Client: The target is a TIGR02444 family protein from Hypericibacter: MSEEAGRAFWNFSLEHYGKPGLPPAVIGLQNRLGADVNLLLYGCWAAAQGRSLGETDIAQADATIQLWREQVVEPLREVRNRLKPGVAPVSAEASMTLRKRVLDAEIAGEELAQHALAALLPAAKAAGNPAAAARRHVEIYLARLAKPLGPEDQAAVETLIRGCFG

The starting minibinder is: SRGLLERLKEANPELYDKIMDARDRYPDDPREYLSEVRELLRKSGDPSITDLRQEILRLIYAASLMAEDDSDKEYDISGMED

Predicted complex (target, then binder):
């Protein structure tokens, strides 16, 4: 059972995500390229575990959580975003209160996605240092998104790697 | 119901005291307060607070997501307080 691996991945994500500069870097990759935060962090976590992700592994990981992302996590995020300016006739205060509860559900959905990803962690070991392996994993994932990486995207990847390994 | 800080005080009063000292140093800067809380939790290594550590880190993660969506909104630390 991979319950322990899923908890390890989720703990890794909670520990690193809040580091300076990391949230805007990761959100920027999401907004500009359509990157899934969980797959970005998975690339880093797999490297931290000494494991190697190839193109097939990353394609499988993305495919495995695609339906969950599209039908659960993204709709919750959309509702959370809609609640930010509010929707008549509900007051701004009541809307903000509901928004916090929707965010909690969204985060629970991300945790469940991370458990599913952790269960896929391959046995293949990475050579070299973990930061280099993480960069390779993230670059393979971003290449799947079929959008050219600009300087902002390259800087965001550097920030992500430095936050997780530096 | 008891907040995270009350539960932490019962489980690890020394770590609680350090977190309260951080709150006193950053009364108007919740971002810096939570940054220091994260570091204190990382340094602790106390296995008796493994669940509490995760709950606090989750609260910090949620606060960072809300702050990124609301450019002028400060970090919400109400879950840390009772």
């Amino acid at each position: 059972m991979s319950e322990e691996a899923g908890r390890a991945f989720w703990n890794f994500s909670l520990e690193h995500y809040g580091k300076p500069g990391l949230p805007p870097a990761v959100i920027g990759l999401q907004n500009r390229l359509g990157a899934d935060v969980n797959l970005l962090l998975y690339g880093c976590w797999a490297a931290a575990q000494g494991r190697s992700l190839g193109e097939t592994d990353i394609a499988q990981a993305d495919a495995t959580i695609q339906l969950w992302r599209e039908q659960v996590v993204e709709p919750l995020r959309e509702v959370r975003n809609r609640l930010k300016p509010g929707v008549a006739p509900v007051s701004a205060e009541a809307s903000m209160t509901l928004r916090k509860r929707v965010l909690d559900a969204e985060i629970a959905g991300e945790e469940l996605a991370q458990h599913a990803l952790a269960a896929l962690l391959p046995a293949a070991k990475a050579a070299g240092n973990p930061a280099a392996a993480a960069r390779r994993h993230v670059e393979i994932y971003l290449a799947r998104l079929a959008k050219p990486l600009g300087p902002e995207d390259q800087a965001a990847v550097e920030t992500l790697i430095r936050g997780c390994f530096g | 119901s008891r907040g995270l800080l009350e539960r932490l005080k019962e489980a690890n009063p020394e770590l609680y005291d350090k977190i309260m000292d951080a709150r006193d140093r950053y009364p108007d800067d919740p971002r810096e307060y939570l940054s220091e809380v994260r570091e204190l939790l990382r340094k602790s290594g106390d296995p008796s607070i493994t669940d509490l550590r995760q709950e606090i880190l989750r609260l910090i993660y949620a606060a960072s997501l809300m702050a990124e969506d609301d450019s002028d909104k400060e970090y919400d630390i109400s879950g840390m307080e009772d």

All structures and changes in binding here are computed, not measured.

In the first trial, does L57→F/Y61→D improve predicted affinity? Both sit in the binder's helix 4. L57 rests against the target's L14, while Y61 contacts its W10, L14, Y17 and I107 and hydrogen-bonds to E110.

Consultant: No, predicted affinity drops sharply, and no reliable complex emerges. Aspartate probably suits that nonpolar patch poorly, though the bulkier F57 may contribute. The starting design remains the running best.

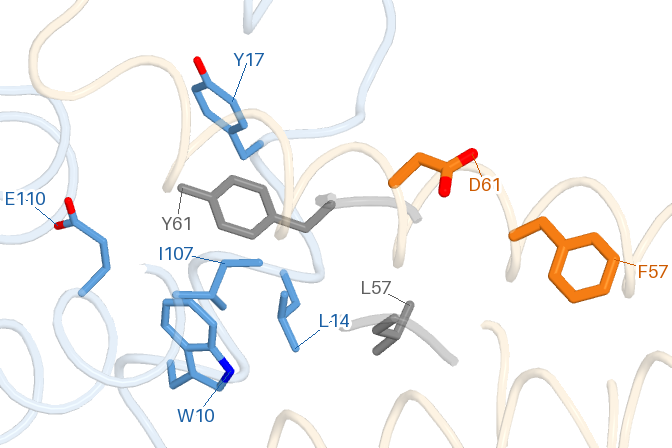
Y61→D and L57→F near target W10, L14, Y17, I107 and E110, with old side chains gray, new ones orange and target residues blue. In every panel, a dashed line is a polar contact in that particular model; some don't hold up in repeat predictions, and the text doesn't count them.

Client: Is R53→L/E68→P expected to make the binder stick better? In helix 4, R53 forms a salt bridge with the target's E15, and E68 lies against its P23, P24 and I27.

Consultant: No, predicted binding is much worse, and the binder's placement becomes uncertain. Leucine cannot keep the salt bridge, and proline may distort the helix. Either could be responsible.

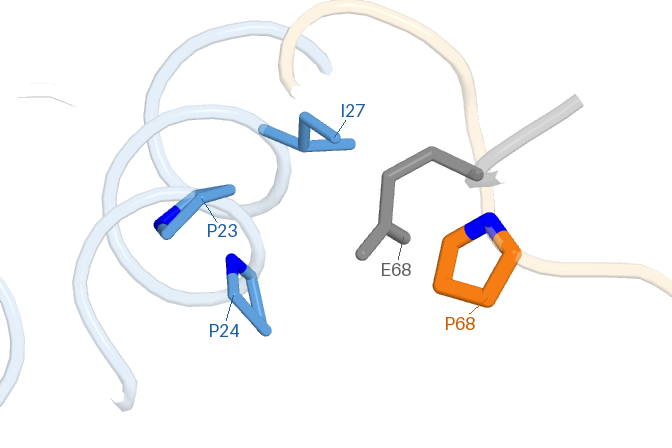
E68→P beside target P23, P24 and I27.

Client: Is R38→K/A62→P a predicted gain in affinity? R38, in helix 3, hydrogen-bonds to the backbone of the target's G18. A62, in helix 4, grazes the target's L103 and I107.

Consultant: No, it greatly reduces modelled affinity, leaving no dependable binding position. I suspect proline, which lacks the amide hydrogen a helix needs, but the replacements are not separated.

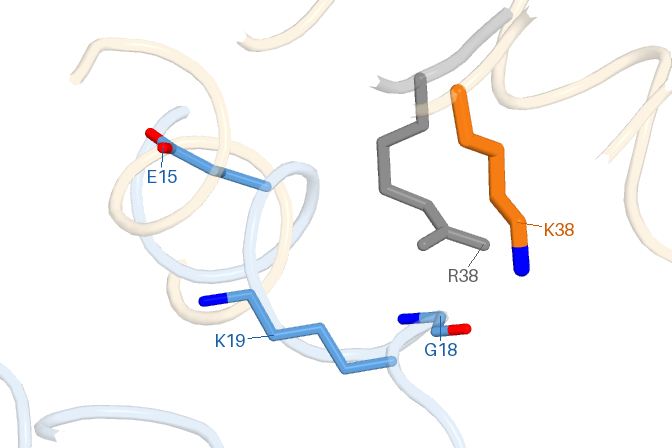
R38→K laid onto the earlier design's pose, near target E15, G18 and K19.

Client: Does R53→D alone, at the salt bridge to the target's E15, improve predicted affinity?

Consultant: No, predicted affinity falls steeply, with no convincing complex. Aspartate presumably turns attraction to E15 into repulsion.

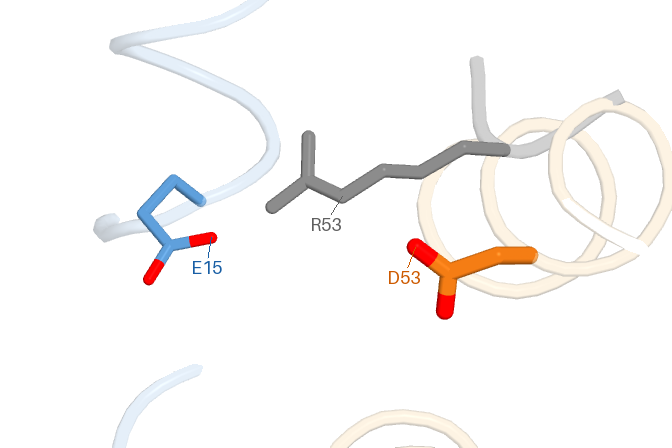
R53→D with target E15.

Client: Is R38→K/Y61→F expected to tighten binding? R38 bonds to the target's G18, and Y61 covers the patch around its L14 while bonding to E110.

Consultant: No, predicted binding is worse. K38 only brushes the target. F61 keeps the target's L14, Y17 and I107 but loses W10 and, having no hydroxyl, the E110 bond. Either replacement could explain the decline.

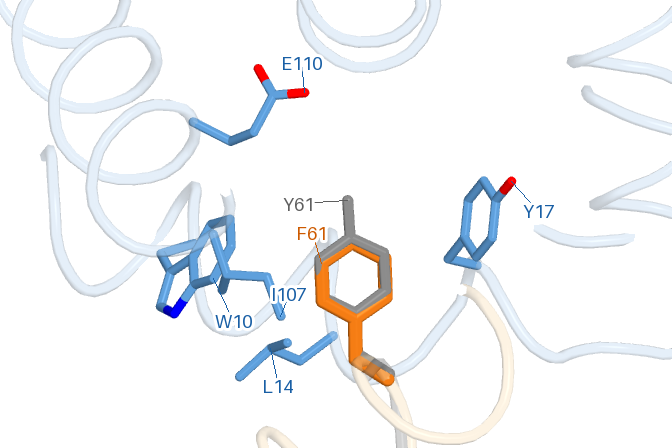
Y61→F among target W10, L14, Y17, I107 and E110.

Client: Is Y61→P, on that same patch, a computed gain in affinity?

Consultant: No, computed affinity is far lower, and the binder cannot be placed reliably. Proline removes the aromatic ring and probably bends the helix too.

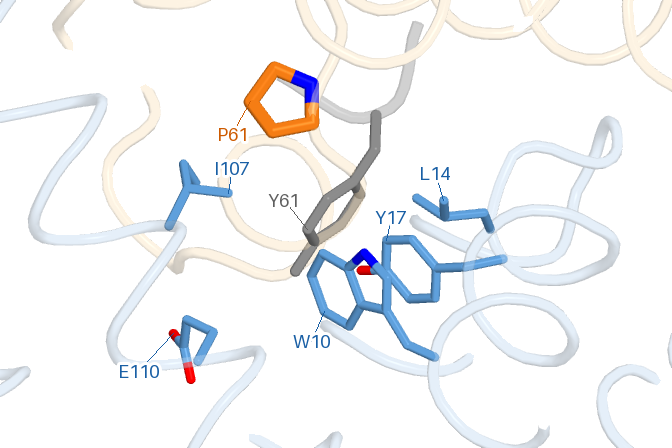
Y61→P among target W10, L14, Y17, I107 and E110.

Client: Does Q54→Y/M66→A, in helix 4, improve predicted affinity? Q54 hydrogen-bonds to the target's N11, and M66 leans on its R99 and L103.

Consultant: Yes, predicted affinity improves greatly, making this the running best. Y54 lies against the target's W10 and L14 and hydrogen-bonds to W10, while A66 meets its R80 and L103. Binder A62 settles onto target L103 and I107, and S64 onto target P23, although binder R38 and Y61 lose their hydrogen bonds. The ring may cover more nonpolar surface, and alanine may let the helix sit closer, but neither earns the credit alone.

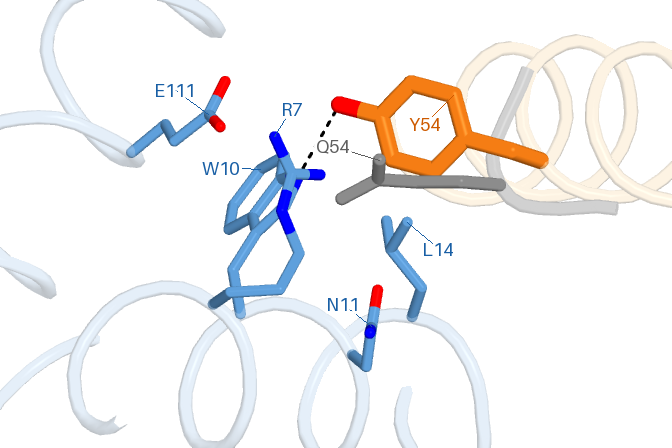
Q54→Y near target W10, N11 and L14.

Client: Is D70→N/D76→F expected to make that design stick better? Both are loop residues. D70 forms salt bridges with the target's K84 and R99, while D76 skims its K100.

Consultant: No, predicted binding worsens. Neither new residue holds a lasting contact. Binder E68 and D69 pair with target K84 instead, and E68 leaves the patch around target P23. Losing negative charge beside this basic surface is the likely cost.

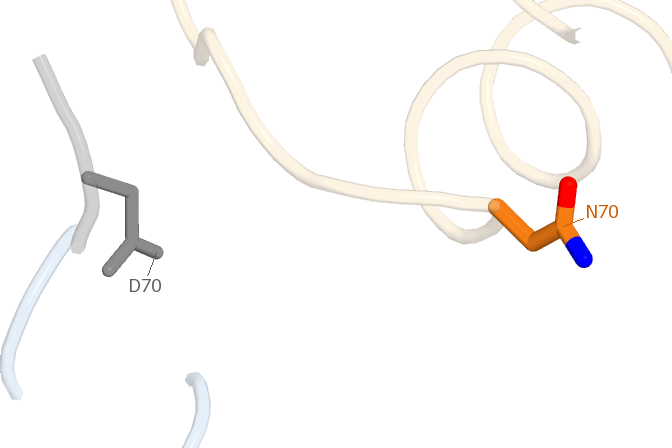
D70→N, with the old binder laid onto the new pose and no target residue close enough to draw.

Client: Is R58→E a predicted gain in affinity? In helix 4, R58 touches the target's I107 and holds its D104 through a salt bridge and a backbone hydrogen bond.

Consultant: No, predicted affinity is about unchanged, so R58 stays. E58 contacts the target's W10, L14 and I107, near the like-charged E111, and binder Y54 gains a hydrogen bond to target E15. The new contacts may offset the loss of D104.

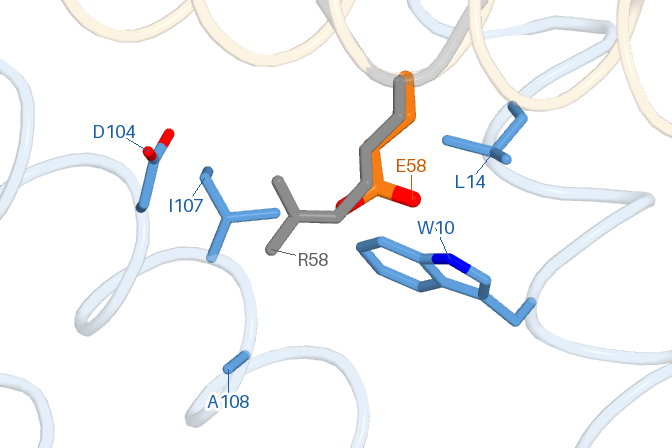
R58→E near target W10, L14, D104 and I107.

Client: Does L65→H improve modelled affinity? This helix 4 leucine rests on the target's Y17.

Consultant: Yes, modelled affinity improves, and H65 joins the running best. It keeps the target's Y17, adds I107 and hydrogen-bonds to E106. Histidine seems to suit a spot where nonpolar and acidic residues meet, since its ring can both pack and bond.

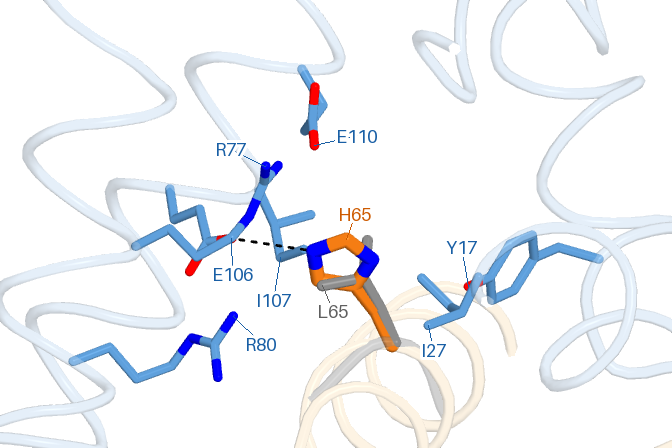
L65→H near target Y17, E106, I107 and E110.

Client: Is S64→L expected to make the binder stick better? S64, in helix 4, touches the target's Y17 and P23.

Consultant: No, predicted binding is worse. Leucine reaches the same partners, while binder R53 loses its salt bridge to target E15. The extra bulk may shift the helix.

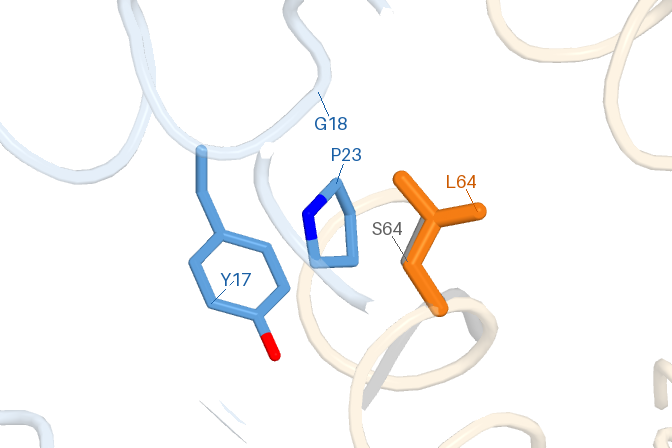
S64→L beside target Y17, G18 and P23.

Client: Is S35→E/D69→Q a computed gain in affinity? S35, in helix 3, grazes the target's P20. D69, in helix 4, forms a salt bridge with the target's R80 and a hydrogen bond with N81.

Consultant: Yes, computed affinity improves, and both enter the running best. E35 rests against the target's P20, and Q69 contacts its I27 and R77, hydrogen-bonding to R77. Binder D70 takes over the bridge to target R80. Longer reach may help at either position.

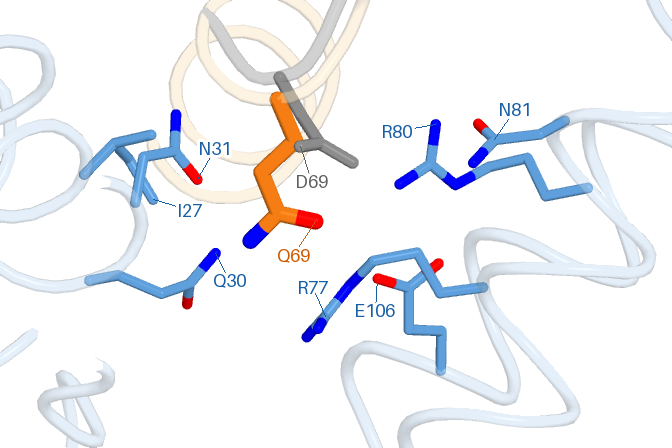
D69→Q near target I27, R77, R80 and N81.

Client: Does E32→K/R38→H, in helix 3, improve predicted affinity? E32 has no stable target partner, while R38 lies against the target's G18 and like-charged K19.

Consultant: No, predicted affinity is roughly steady, so neither is kept. K32 also lacks a partner. H38 adds hydrogen bonds to the backbone of target L14 and E15, but binder Y54 trades target W10 for N11 and E15. These changes may cancel.

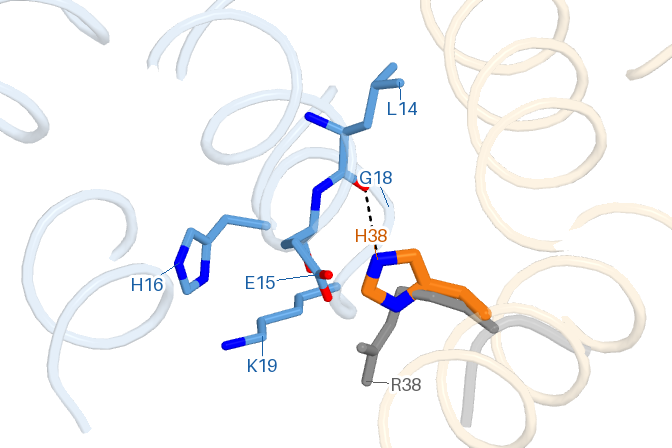
R38→H near target L14, E15, G18 and K19.

Client: Is S64→L/E74→D expected to tighten binding? S64 still touches the target's Y17 and P23, and loop residue E74 forms a salt bridge with its K84.

Consultant: No, predicted binding weakens. Both positions keep their partners, while binder Q69 switches its hydrogen bond from target R77 to Q30. Leucine is the likelier cause, given its earlier result alone.

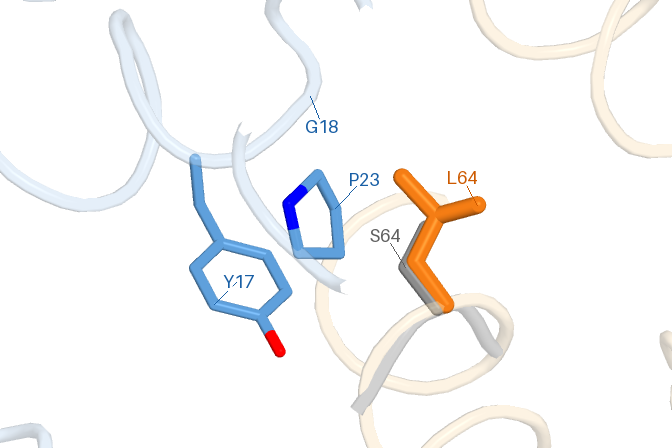
S64→L with target Y17, G18 and P23.

Client: Is E68→Y a predicted gain in affinity? E68 lies against the target's P23, P24 and I27.

Consultant: No, it reduces predicted affinity. Tyrosine meets the same residues, and binder Q69 gains a hydrogen bond to target Q30, so the contacts do not explain the drop.

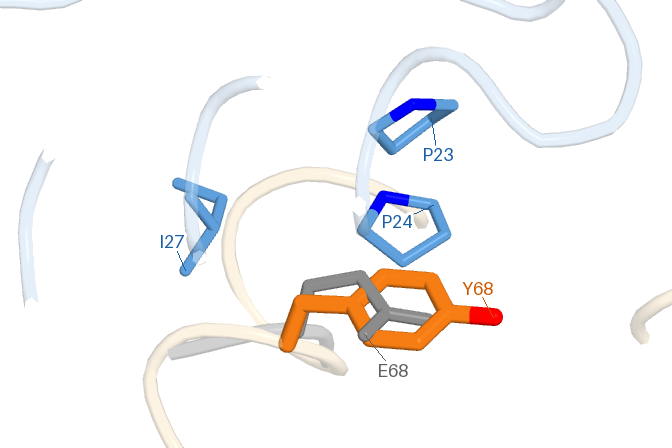
E68→Y beside target P23, P24 and I27.

Client: Which design is best overall?

Consultant: The one carrying S35→E/Q54→Y/L65→H/M66→A/D69→Q, predicted to bind far better than the start, with a confidently modelled interface: SRGLLERLKEANPELYDKIMDARDRYPDDPREYLEEVRELLRKSGDPSITDLRYEILRLIYAASHAAEQDSDKEYDISGMED

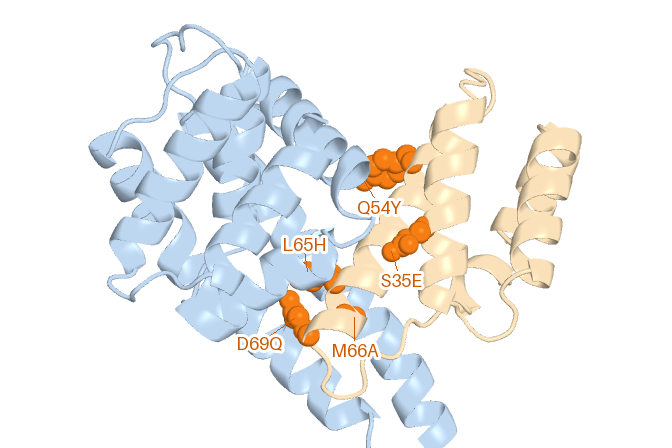
The final complex, with the target pale blue, the binder pale orange and side chains that differ from the start as orange spheres.

Client: What does this target want from a binder?

Consultant: The predictions favor an unbroken helix 4 presenting rings, Y54, Y61 and H65, to the target's W10, L14, Y17 and I107. Beside those rings sit small binder residues, A62, S64 and A66. Complementary charges flank this core: binder R53 faces target E15, and the binder's acidic D70, D72 and E74 gather at target K84, with D70 also reaching its R80 and R99. The binder's E35, E68 and Q69 add packing with long polar side chains. Among the kept replacements, only H65 has a trial of its own.

Glutamate at binder position 58 and histidine at 38 appear tolerated. The predictions argue against proline in helix 4, aspartate at binder position 53, leucine at 64 and tyrosine at 68. They also caution against giving up Y61 or the loop's negative charge.